Q: The target is a TIGR01244 family phosphatase, possibly just one domain of it: MDVKPLDDRLSVMAQPTEEDLERLAQQGYRTVISNRPRGEEDAQPDPERLKTKAEALGMCWKEIPVKPREYSQQDIDAFARALDDAPSPVVGFCRTGMRVTHLWALSKAPHWPLSELQASAEAAGYDLGPLREDLARQQA

The starting binder is a nanobody: QLQLVESGGGLVQAGGSLRLSCTASGSVVRMGWFRQGPGKEREFVAYILVLFDATYYADSVKGRFTISRDNAKNTLYLQMNSLKSEDTAVYYCAAIVSPRSDDYVWGKGTRVTVSS

Backbone model:
Amino acid sequence: MDVKPLDDRLSVMAQPTEEDLERLAQQGYRTVISNRPRGEEDAQPDPERLKTKAEALGMCWKEIPVKPREYSQQDIDAFARALDDAPSPVVGFCRTGMRVTHLWALSKAPHWPLSELQASAEAAGYDLGPLREDLARQQA
Amino acid sequence: QLQLVESGGGLVQAGGSLRLSCTASGSVVRMGWFRQGPGKEREFVAYILVLFDATYYADSVKGRFTISRDNAKNTLYLQMNSLKSEDTAVYYCAAIVSPRSDDYVWGKGTRVTVSS
């Protein structure tokens, strides 16, 4: 299980298992956000089982499903609101963590310099280069 | 009001080392270093997310600078190794006091000059 902080409240990871959810709860995470659409792959862990497991462990479960590189303003705003409202610390996931990191960066762009967003994303293992224009648009 | 007091700046030869310190007067959720070189904009150097004990670095300083924090003393350190002339700047300690804030509180800065 590889969990990487992005900011003071949010960490990112790839698709968790049920065992990973137990470890996340033990580490003190209070909210799990999925950016992964249900049924994206045949081998995808059952989202309903993961939701039930997370809630049984006392964590909040939220879903904001997005396709890679297809982030509407509604998706960005929903992600920002989820972070503002959710019990912290929060862990987000999709298949690889890329979509979480992208939505996070887009949601933070009005308030954070690009260099800090890039440093956090790179430290977590994600490239914001493809979003450079989109990030600039959020800052305008 | 949170106060940040930097120290450790000075004159150093290229290839040399310096250690900067910054003491915060109260609780913080993030502490870091920024710098402003002659005629340049202030730029991010490094910071620590206190909750996660996670560190982040600008590309220009990776592998040469190490940020650390002594929680008991509420003191942030920046170990600067393999210094280059382009590292010459005023270095500012910065902190965020609340997880919901994006606004840094700034120290007065400490000057680092790297001579060739």

How does it sit on the target?

A: The structures and binding effects are all computed, not measured, and may be mistaken. Numbering runs sequentially along each chain, without an antibody scheme.

The binder's Leu49, Leu51, Phe52 and Ala54 cover target loops around Pro5, Asp8 and Pro89. Its Phe34, Phe44, Tyr47, Tyr56 and Tyr104 meet a target helix along Glu116 to Ala123. Binder Arg30 links these patches through salt bridges to Asp8 and Glu116, while binder Asp102 lies against the target's His111 and Trp112. Each step builds on the best design so far, the parent.

Q: What consequence does Y104D have for binding?

A: Predicted binding becomes much weaker, so Tyr104 stays. This binder residue rests against the target's Glu116 and hydrogen-bonds to it. With aspartate, the binder has no reliable placement. Losing the ring and bringing a negative charge near Glu116 are plausible causes.

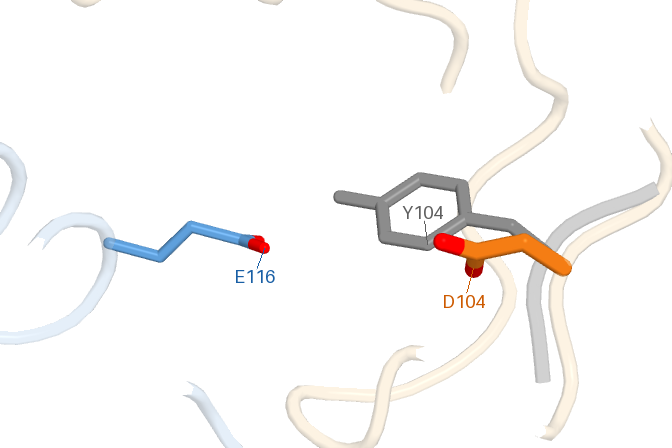
Y104D is overlaid on the parent's pose near target Glu116, with the old side chain gray, the new one orange and the target residue blue. Dashes in these pictures mark polar contacts in a single prediction; a bond that most other predictions lack is treated as absent in the text.

Q: Would the A54S variant bind better or worse than the parent?

A: Far worse, by prediction, and Ala54 is kept. Its methyl group touches the target's Pro5, whereas the serine variant finds no convincing position on the target. A hydroxyl may be costly to bury against proline's nonpolar ring.

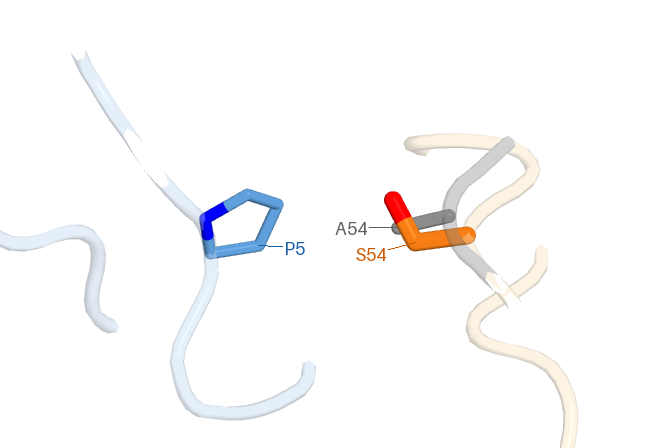
A54S is shown beside target Pro5.

Q: Should I expect V29K to boost binding?

A: No, expect a decline, so the parent stands. Binder Val29 only grazes the target's Asp8. Lysine makes fuller contact, and binder Leu49 gains target Pro5. However, binder Phe52 loses the target's Arg9 and Tyr29, and binder Phe34 loses Glu116. Those aromatic contacts may be worth more than the gains.

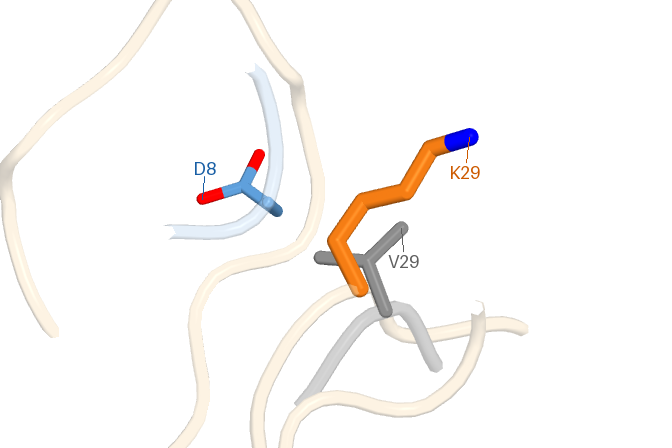
V29K is shown beside target Asp8.

Q: What does F52Y do to affinity?

A: It lowers predicted affinity, and Phe52 remains. That binder ring nestles among the target's Pro5, Asp8, Arg9, Tyr29 and Pro89, but tyrosine keeps only Pro5. Binder Tyr56 gains target Ala119, while binder Ala54 and Phe34 lose their contacts. The pocket seems to accommodate the added hydroxyl poorly.

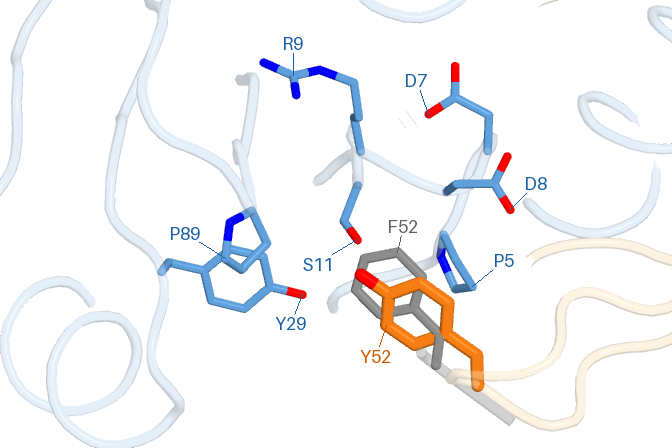
F52Y is shown among target residues including Pro5, Asp8, Arg9, Tyr29 and Pro89.

Q: Would you expect Y56I to help the binder engage the target?

A: Yes, it is predicted to help greatly, and this variant becomes the parent. Binder Tyr56 hydrogen-bonds to the backbone of target Pro5 and touches Ser120 and Ala123. Isoleucine gives up that bond and sits against Ala119 and Ser120, while binder Tyr104 loses its packing against target Glu116. A compact, branched hydrophobic group may fit this helix face well enough to outweigh the losses.

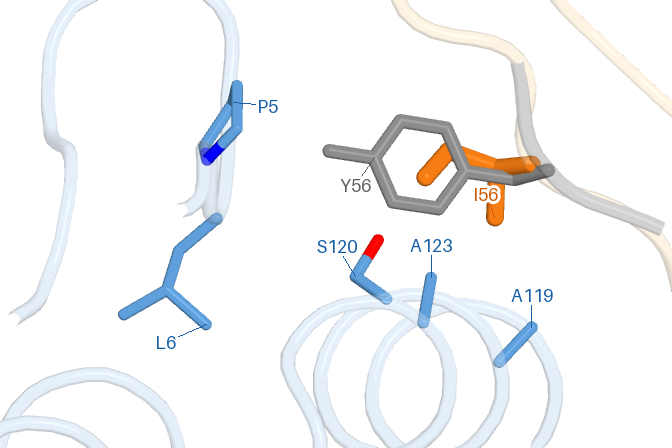
Y56I is shown with target Pro5, Leu6, Ala119, Ser120 and Ala123.

Q: Which direction does affinity move with D102Y?

A: Upward in the prediction, so D102Y is carried forward with Y56I. In the parent, binder Asp102 touches only the target's His111. Tyrosine lies against Lys108, His111 and Trp112, hydrogen-bonds to Asp84 and Lys108, and makes a backbone hydrogen bond to Trp112. Binder Tyr104 also settles back against target Glu116. The larger ring and its polar tip probably use surface that aspartate leaves uncovered.

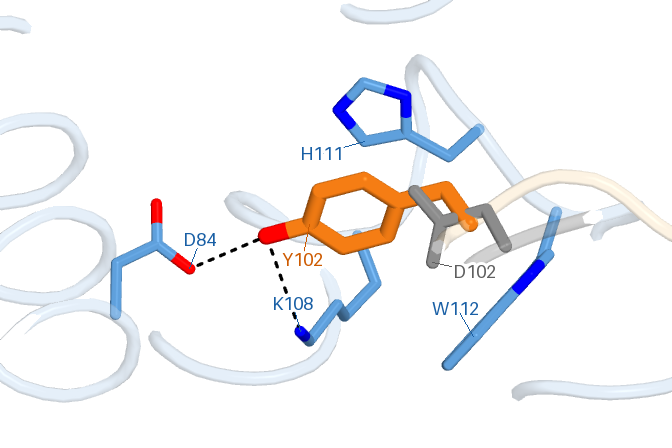
D102Y is shown with target Asp84, Lys108, His111 and Trp112.

Q: On this parent, what consequence does V29K have?

A: Modelled binding becomes much weaker, and valine stays. Here binder Val29 rests on the target's Asp8, while lysine finds no lasting partner. Binder Leu49 again gains target Pro5, but binder Arg30 loses its packing against Asp8, and binder Phe52 and Pro99 both lose Arg9. In both backgrounds, lysine appears to disturb how other residues meet this target loop.

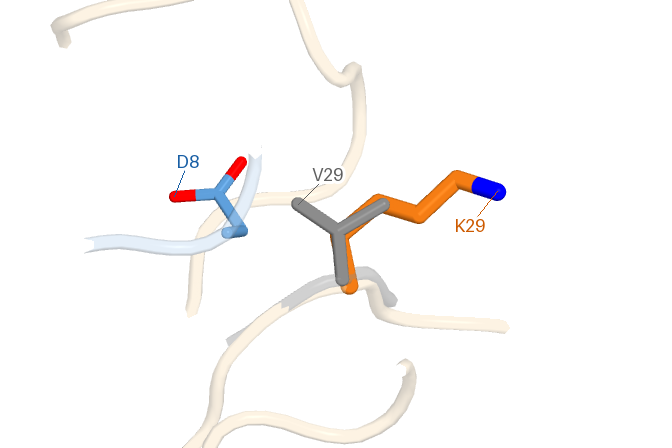
V29K is shown near target Asp8.

Q: Would the R100S variant bind better or worse than the parent?

A: Neither; predicted binding is about the same, and Arg100 is retained. This binder arginine hydrogen-bonds to the backbone of target Asp84, but also sits near the target's positively charged Arg9. Serine makes no stable contact. Losing the bond and relieving the repulsion may roughly cancel.

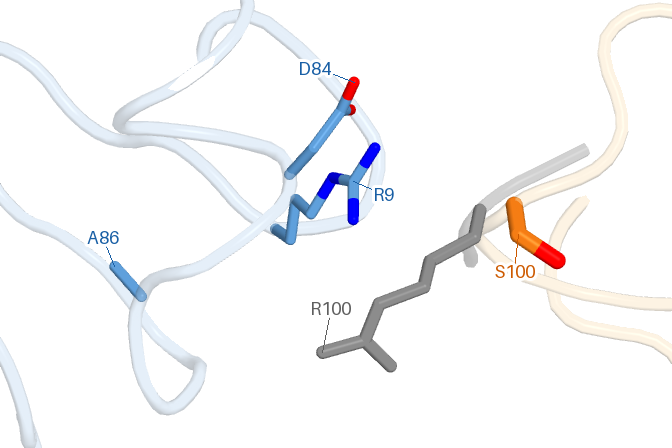
R100S is shown with target Arg9, Asp84 and Ala86.

Q: Should I expect R30Y to boost binding?

A: No, expect a steep decline, so the substitution is dropped. Binder Arg30 pairs with the target's Asp8 and Glu116 and leans on Trp112. The tyrosine variant has no dependable bound arrangement, probably because a neutral ring cannot replace a positive charge between acidic side chains.

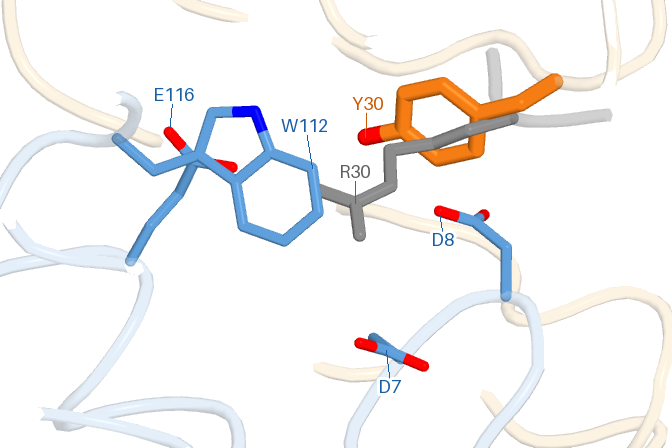
R30Y is overlaid on the parent's pose with target Asp7, Asp8, Trp112 and Glu116.

Q: What does Y102L do to affinity?

A: Nothing meaningful; computed affinity holds steady, and Tyr102 stays. Leucine keeps only the contact with target His111, giving up tyrosine's hydrogen bonds. Meanwhile, target Trp112 gains contact with binder Tyr104 and loses binder Arg30. This tempers the earlier explanation: the benefit of D102Y may owe more to removing aspartate's charge or adding nonpolar bulk than to particular hydrogen bonds.

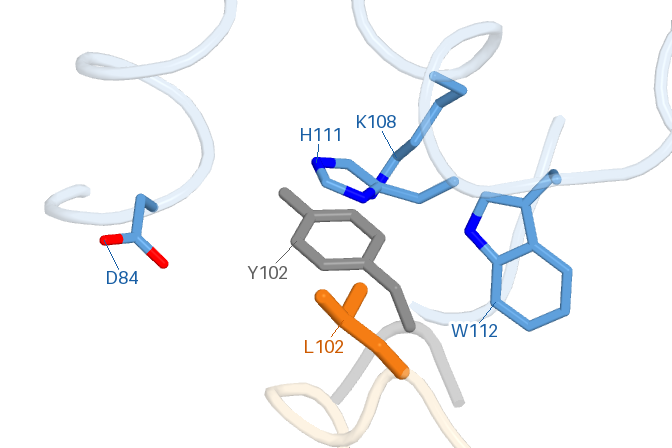
Y102L is shown with target Asp84, Lys108, His111 and Trp112.

Q: Would you expect I56F to help engagement?

A: No, it is expected to hinder it, and the parent is unchanged. Phenylalanine keeps isoleucine's contacts with the target's Ala119 and Ser120 and adds Ala123. The contacts alone do not explain the decline, though the original tyrosine also suggests that an aromatic ring fits less well here.

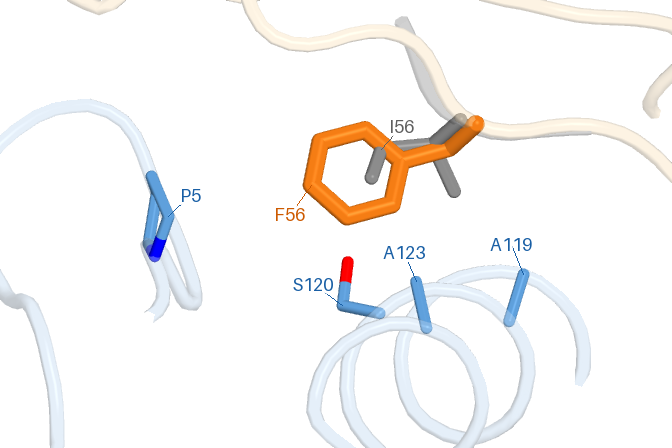
I56F is shown with target Pro5, Ala119, Ser120 and Ala123.

Q: Which direction does affinity move with I96M?

A: Predicted affinity moves upward, and I96M joins the parent. Binder Ile96 touches the target's Trp112, yet methionine has no persistent target contact. Instead, binder Tyr102 leaves target Lys108, meets Pro113 and Glu116, and hydrogen-bonds to Glu116. Binder Val29 also loses target Asp8. The benefit may be indirect, through repositioning of the loop that carries Tyr102.

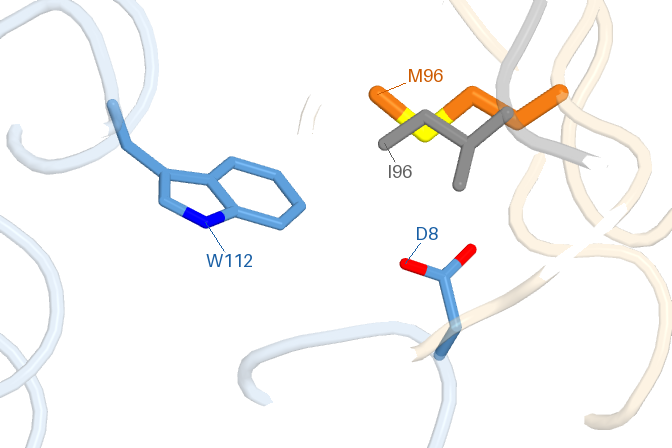
I96M is shown with target Asp8 and Trp112.

Q: What consequence does I56L have for binding?

A: Binding is predicted to become much weaker, so Ile56 stays. Both isomers touch the target's Ala119 and Ser120. With leucine, however, binder Tyr47 loses its hydrogen bond to Ser120, binder Ala54 leaves Pro5, and binder Lys62 loses its salt bridge to Glu122. Binder Tyr102 regains target Asp84, His111 and the backbone bond to Trp112, apparently without compensating. Moving the side chain's branch point may alter how the binder is seated.

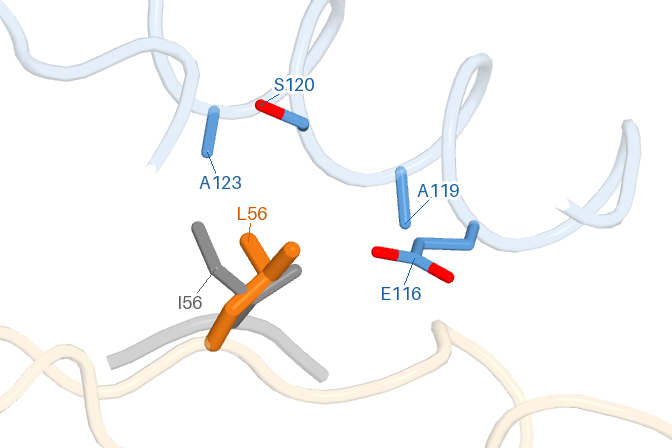
I56L is shown with target Glu116, Ala119, Ser120 and Ala123.

Q: Would the I56Q variant bind better or worse than the parent?

A: Far worse in the prediction, and it is set aside. Isoleucine's fit against the target's Ala119 and Ser120 gives way to a complex too uncertain to interpret. A flexible, polar amide is plausibly a poor replacement for compact hydrophobic packing.

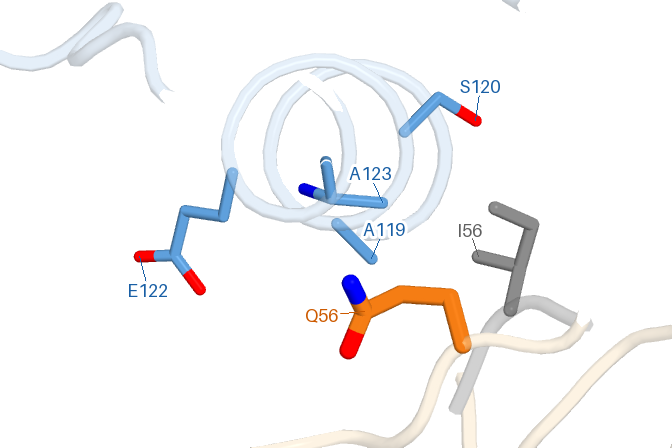
I56Q is shown with target Ala119, Ser120, Glu122 and Ala123.

Q: Should I expect I56K to boost binding?

A: No, expect a large decline, and isoleucine is kept. Lysine hydrogen-bonds to the target's Ser120 and to the backbones of Pro5 and Ser120, and its packing shifts from Ala119 toward Ala123. Binder Tyr47 loses its own bond to Ser120. The new bonds may not repay that loss and the cost of partly burying a charge.

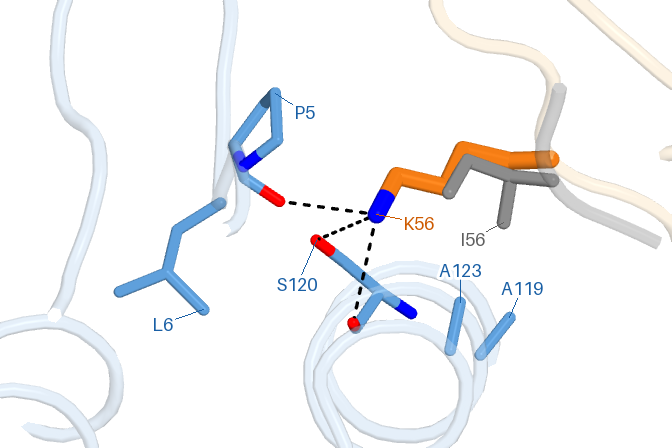
I56K is shown with target Pro5, Leu6, Ala119, Ser120 and Ala123.

Q: Which design is best overall?

A: The one carrying Y56I, I96M and D102Y, which has a confidently modelled interface and is predicted to bind far better than the start. Its sequence is: QLQLVESGGGLVQAGGSLRLSCTASGSVVRMGWFRQGPGKEREFVAYILVLFDATIYADSVKGRFTISRDNAKNTLYLQMNSLKSEDTAVYYCAAMVSPRSYDYVWGKGTRVTVSS

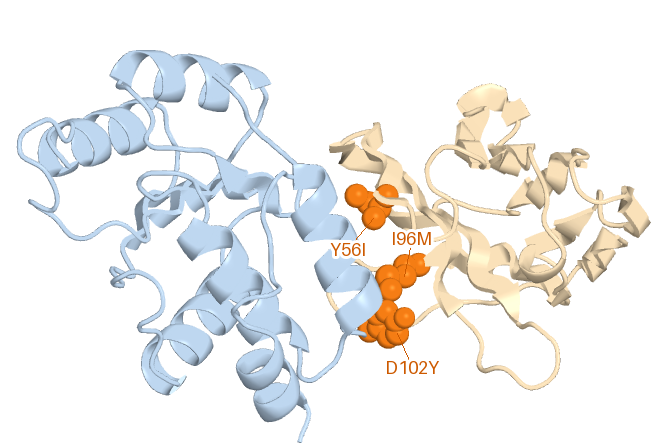
The whole final complex shows the target in pale blue and the binder in pale orange, with side chains that differ from the start as orange spheres.

Q: What does this target want from a binder?

A: The predictions favor isoleucine at binder position 56, against the target's Ala119 and Ser120. Shape seems to matter, since even leucine fares much worse, and the aromatic, polar and charged alternatives tried all fall short. They also favor tyrosine or leucine over aspartate at 102, and methionine at 96, probably for an indirect effect. Position 100 tolerates either arginine or serine.

Elsewhere, they favor keeping the binder's positive Arg30 between target Asp8 and Glu116, its nonpolar Phe52 and small Ala54 by target Pro5, and its Tyr104 bonded to target Glu116. They argue against added hydroxyls at 52 or 54, aspartate at 104, tyrosine at 30 and lysine at 29.